Researcher: Greasy side chains, prolines and acidic residues lie close together at this site, so a binder has to cover nonpolar surface without stranding polar groups away from water. The target is an RsmD family RNA methyltransferase from Actinomycetes, possibly just one domain.

Target sequence: APPDEPYDLVFLDPPYAVSDDDLREILLTLLSQGWLAEEALVTVERSTRGGEFRWPPGFDALRARRYGEGTFWYGRAASTCEDAR

Starting nanobody: EVQLQASGGGLVQPGGSLRLSCAASGINIDDYVMSWYRQAPGKQREVVATIIGGFITLYQDSVEGRFTISRDMAKNTVYLQMNSLKPEDTAVYFCNALPLGDLPIEYWGQGTQVTVSS

Modeller: Numbering is sequential along each chain, not by an antibody scheme. All structures and binding effects here are predictions, and experiments might disagree. The starting nanobody, our working design, has no reliable placement on the target, so its residues have no known contacts.

Researcher: What if the binder's CDR2 changes Leu58 to Tyr and Tyr59 to Arg?

Modeller: The calculation disfavors the pair. The binding mode stays uncertain, and this design alone cannot tell us which change matters.

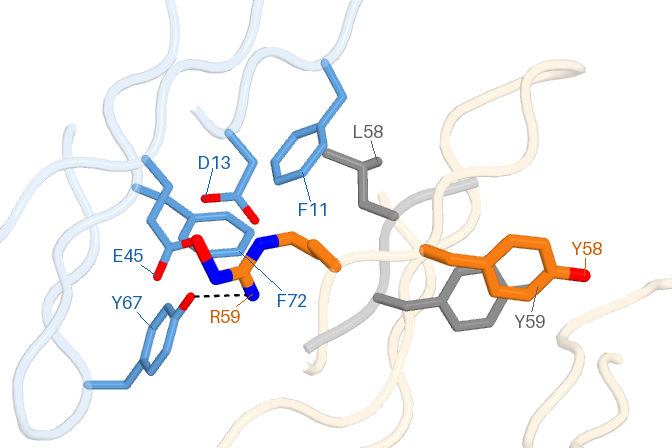
Leu58 to Tyr and Tyr59 to Arg near target Phe11, Asp13 and Tyr67, with old side chains overlaid in gray, new ones orange and target residues blue. Each close-up shows one of several predicted models, with close polar atoms joined by dashes; the text follows the consensus of the predictions, so the two can differ.

Researcher: And Gly101 to Val with Asp102 to Phe, in CDR3?

Modeller: That is expected to be a weaker binder. The loop becomes greasier and loses a charge without finding a dependable position.

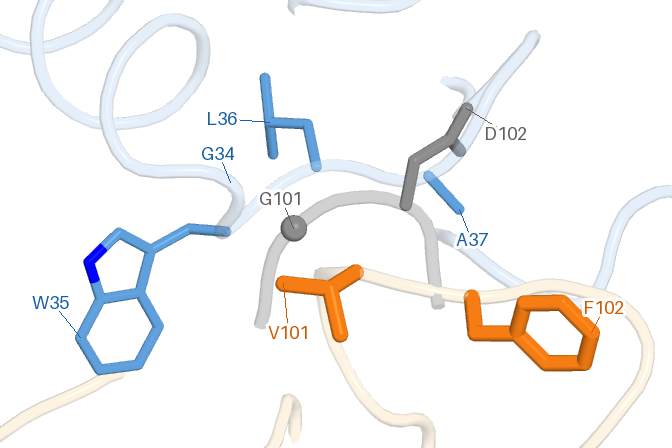
Gly101 to Val and Asp102 to Phe near target Trp35 and Leu36.

Researcher: What about Thr50 to Tyr and Thr57 to Asp, in CDR2?

Modeller: Binding is predicted to weaken. Two small hydroxyl side chains give way to a ring and an acid, but no trustworthy contacts explain the result.

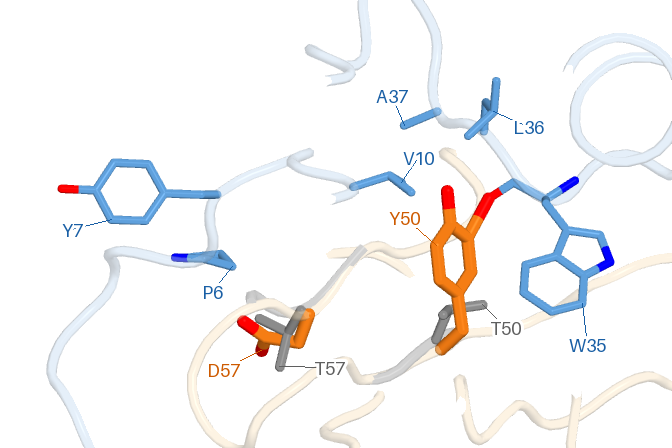
Thr50 to Tyr and Thr57 to Asp near target Tyr7, Val10 and Trp35.

Researcher: Suppose Leu58 to Tyr comes alone.

Modeller: It is disfavored, with the placement still unresolved. Tyrosine here is thus a predicted setback even without Arg59.

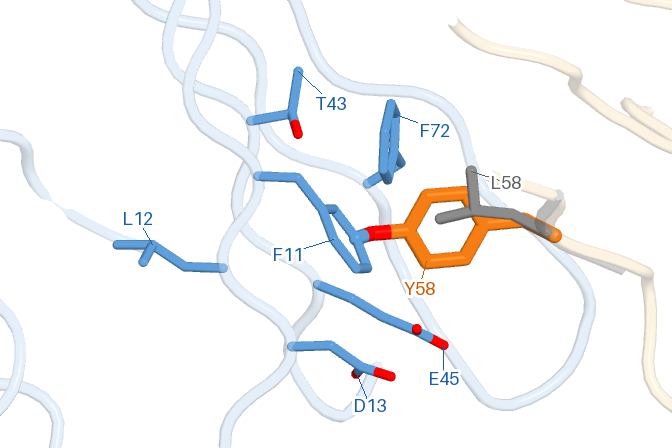
Leu58 to Tyr near target Phe11, Leu12 and Asp13.

Researcher: How does Ile56 to Thr fare in the same loop?

Modeller: A weaker binder is expected. Threonine keeps the branching but is smaller and more polar; whether that matters at the interface is unclear.

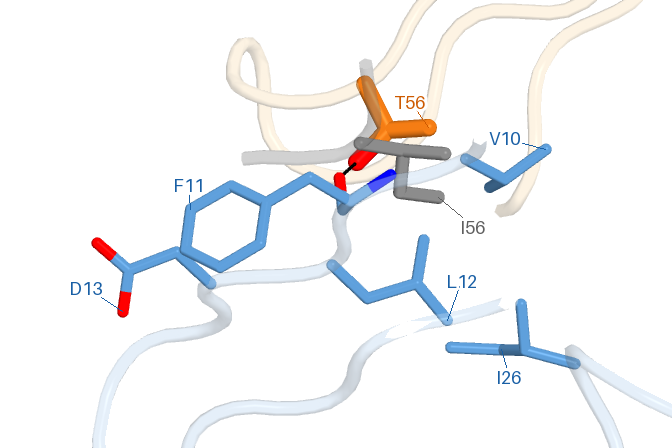
Ile56 to Thr near target Val10, Leu12 and Ile26.

Researcher: And its neighbor, Phe55 to Leu?

Modeller: The calculation prefers the original. Leucine keeps the position nonpolar without the ring, and no firm contacts emerge.

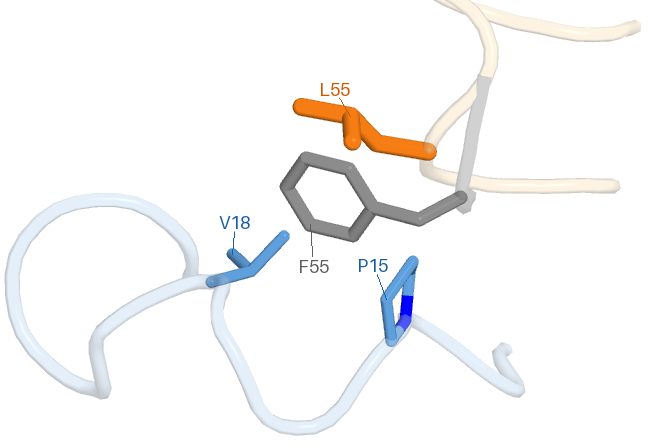
Phe55 to Leu near target Pro15 and Val18.

Researcher: What of Phe55 to Ile together with Leu58 to Phe?

Modeller: Moving the ring along CDR2 this way is disfavored. The geometry remains doubtful, and the two effects cannot be separated.

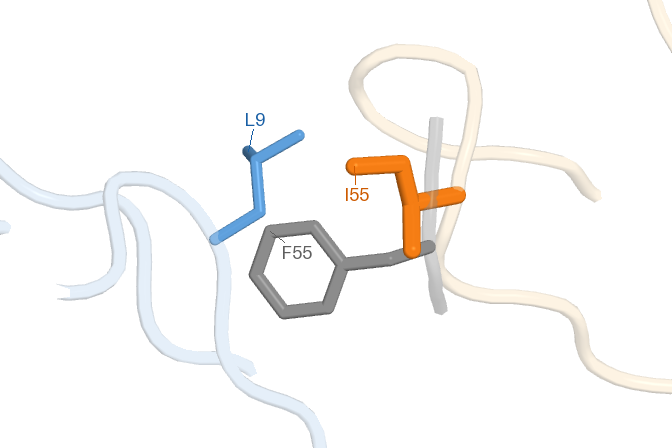
The Phe55 to Ile change near target Leu9.

Researcher: Ile56 to Leu only shifts a branch. Does it register?

Modeller: Yes, as an expected weaker binder. Shape may count as well as greasiness, though there is no settled interface to confirm it.

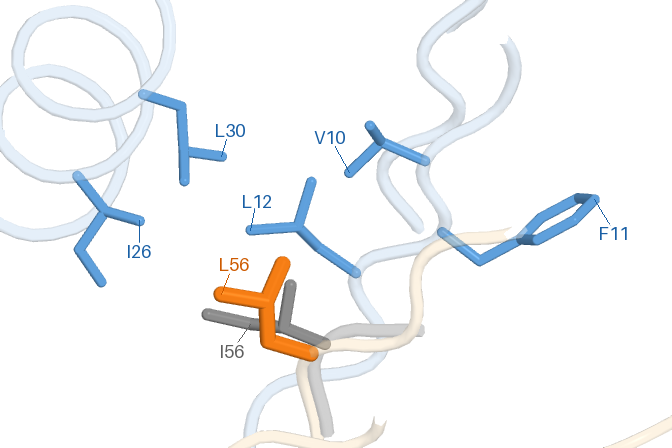
Ile56 to Leu near target Leu12, Ile26 and Leu30.

Researcher: What does Thr57 to Pro do?

Modeller: It is disfavored. Proline restricts the backbone and removes its hydrogen-bond donor, a possible cause, but the complex is too uncertain to say.

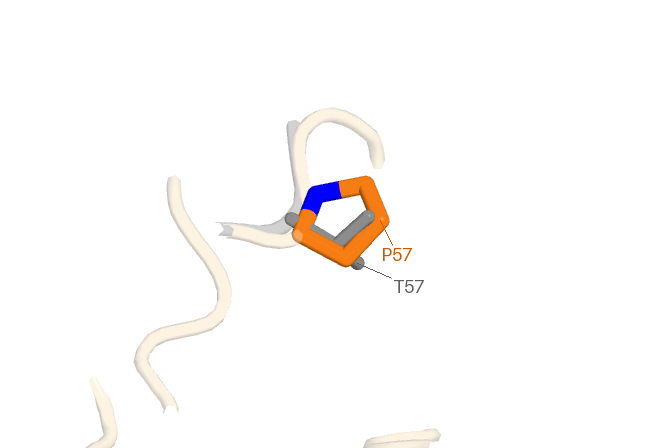
Thr57 to Pro, with no target residue close enough to draw.

Researcher: And Ser35 to Asp in CDR1, with Tyr59 to Phe?

Modeller: This too should be a weaker binder by the calculation. It adds a charge and removes tyrosine's hydroxyl, with no credible docking to interpret.

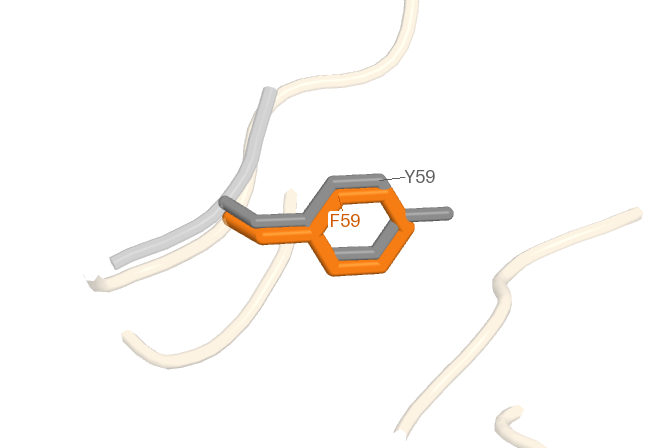
The Tyr59 to Phe change, with no target residue within drawing range.

Researcher: What about Tyr59 to Arg by itself?

Modeller: Predicted binding is about unchanged, so the starting nanobody remains the working design. Arg59 does lie against target Leu9, and their backbones share a hydrogen bond. The result suggests that Tyr58 caused the earlier pair's loss.

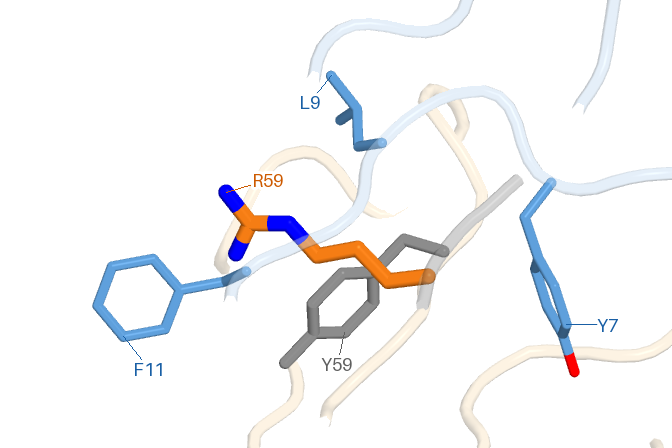
Tyr59 to Arg near target Tyr7, Leu9 and Phe11.

Researcher: In CDR3, Leu98 has no established partner. What happens with Leu98 to Arg?

Modeller: That is expected to be a far stronger binder, and it becomes the working design. Arg98 hydrogen-bonds to the backbone of target Ala1 and Pro2. Its long side chain ends in several donors that can reach backbone carbonyls, which leucine cannot offer. That probably helps anchor the nanobody.

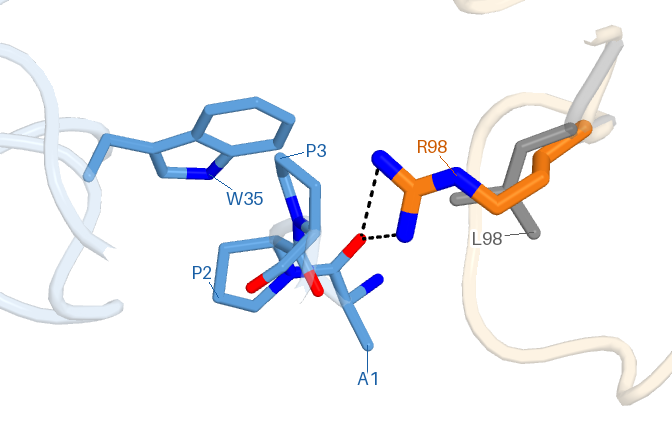
Leu98 to Arg near target Ala1, Pro2, Pro3 and Trp35.

Researcher: With Arg98 in place, binder Leu58 rests against target Tyr7, Val10 and Trp35. How about Leu58 to Met?

Modeller: The calculation disfavors it. Methionine keeps those neighbors and reaches target Leu30, but binder Thr57 loses a hydrogen bond to the backbone of target Phe11. Perhaps leucine's compact, branched shape seats this segment better than a flexible chain or the rings seen earlier. Touching more residues need not mean a better fit.

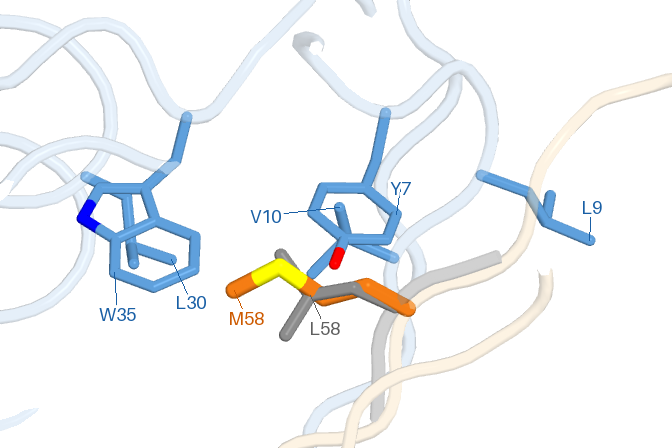
Leu58 to Met near target Tyr7, Val10, Leu30 and Trp35.

Researcher: Arg98 holds the backbone of target Ala1 and Pro2. What follows from Arg98 to Val?

Modeller: A weaker binder is expected. Valine makes no lasting contact. Binder Val47 now meets target Pro3, and binder Gln60 hydrogen-bonds to the backbone of target Glu5, but these apparently cannot compensate. Like leucine, valine has no side-chain donors, so Arg98 stays.

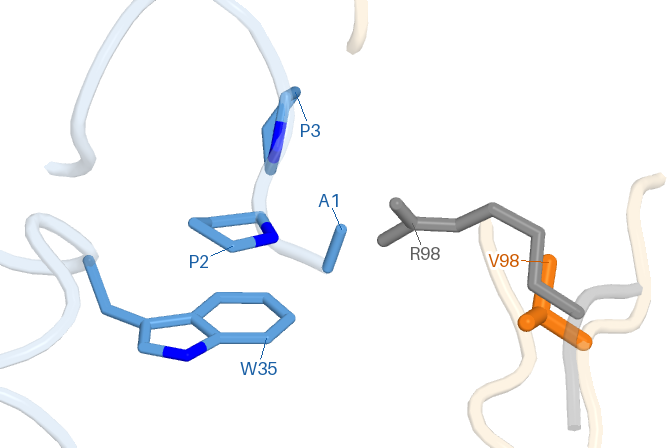
Arg98 to Val near target Ala1, Pro2 and Pro3.

Researcher: Binder Thr57 pairs backbones with target Phe11 and makes a further hydrogen bond to that backbone. What about Thr57 to Phe?

Modeller: It is favored and joins Arg98 in the working design. The backbone pairing survives, while the extra bond gives way to packing against Phe11. Covering that nonpolar residue seems worth more than threonine's hydroxyl. The pairing may also explain why proline suited this position poorly.

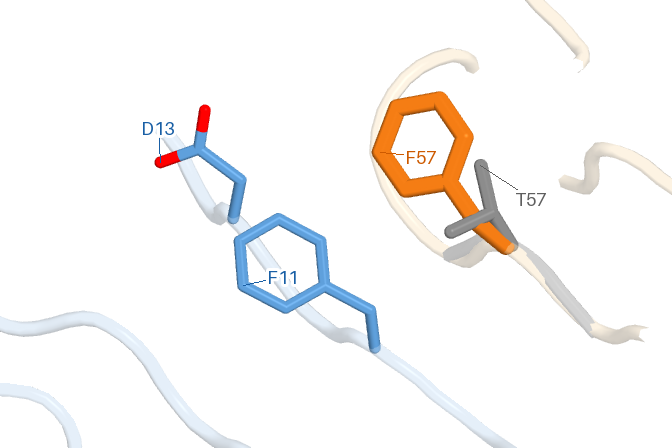
Thr57 to Phe near target Phe11 and Asp13.

Researcher: Now Tyr59 to Trp with Pro99 to Asp? Tyr59 pairs backbones with target Asp8 and Leu9 and leans on Leu9, while Pro99 only grazes target Ala1.

Modeller: Together they are expected to give a stronger binder, and both enter the working design. Trp59 keeps the backbone bonds and spreads across target Leu9, Val10 and Phe11. Asp99 still just brushes Ala1. The broader ring is a plausible explanation, but neither change appears alone, so the credit stays open.

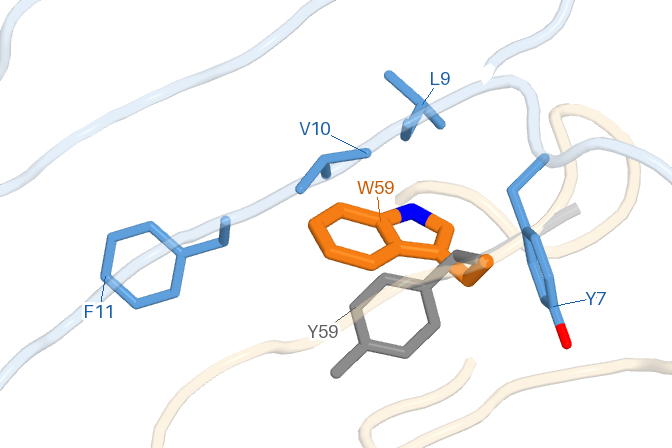
The Tyr59 to Trp change near target Leu9, Val10 and Phe11.

Researcher: What about Phe57 to Leu with Arg98 to Lys? Phe57 pairs and packs with target Phe11. Arg98 now bonds to the backbone of target Pro2 and forms a salt bridge with target Asp4.

Modeller: The combination is disfavored. Leu57 keeps both kinds of contact, and binder Ile56 gains packing against target Ile26, but Lys98 only skims the target from Ala1 to Asp4. Positive charge alone may not replace arginine's forked hydrogen-bonding group, although losing the ring at 57 could also contribute.

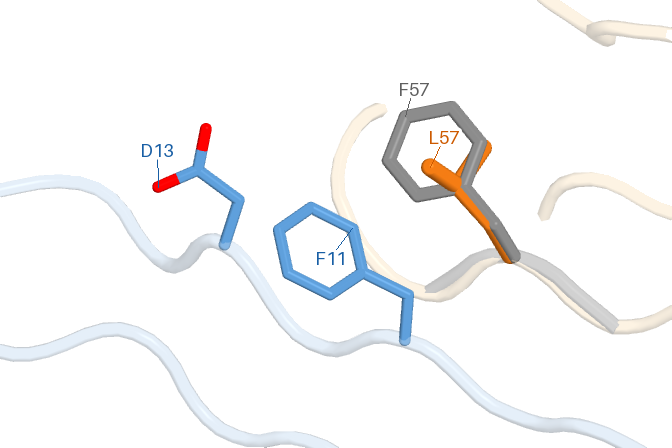
The Phe57 to Leu change near target Phe11 and Asp13.

Researcher: Which design comes out best overall?

Modeller: The one carrying Leu98 to Arg, Thr57 to Phe, Tyr59 to Trp and Pro99 to Asp. It is expected to be a far stronger binder than the start, and its interface is predicted with confidence.

Final sequence: EVQLQASGGGLVQPGGSLRLSCAASGINIDDYVMSWYRQAPGKQREVVATIIGGFIFLWQDSVEGRFTISRDMAKNTVYLQMNSLKPEDTAVYFCNARDLGDLPIEYWGQGTQVTVSS

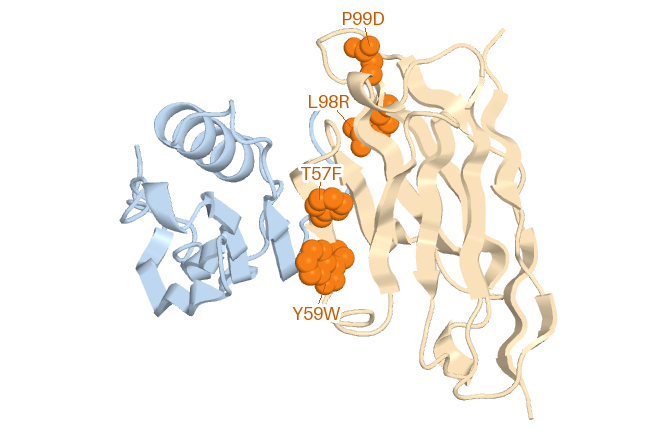
The whole final complex, with the target pale blue, the binder pale orange and the changed side chains as orange spheres.

Researcher: So what does this target want from a binder?

Modeller: The predictions favor a CDR2 that runs along the target's strand, with binder residues 55, 57 and 59 pairing backbones with target Asp13, Phe11, and Asp8 and Leu9, respectively. Nonpolar side chains cover that pairing: Phe55 against target Pro14, Pro15 and Ile26, Ile56 against Leu12, Phe57 against Phe11, Leu58 against Tyr7, Val10 and Trp35, and Trp59 across Leu9 to Phe11.

They also favor arginine at binder position 98, reaching the target's Pro2 backbone and Asp4. Around these, binder Tyr37 and Thr50 hydrogen-bond to target Asp4 and Tyr7, respectively, and binder Val33 and Ile52 cover target Trp35.

The calculation disfavors nonpolar residues at 98 and methionine at 58. It also argues against tyrosine at 58, proline at 57, leucine at 55, and threonine or leucine at 56, though that evidence comes from designs with uncertain placement.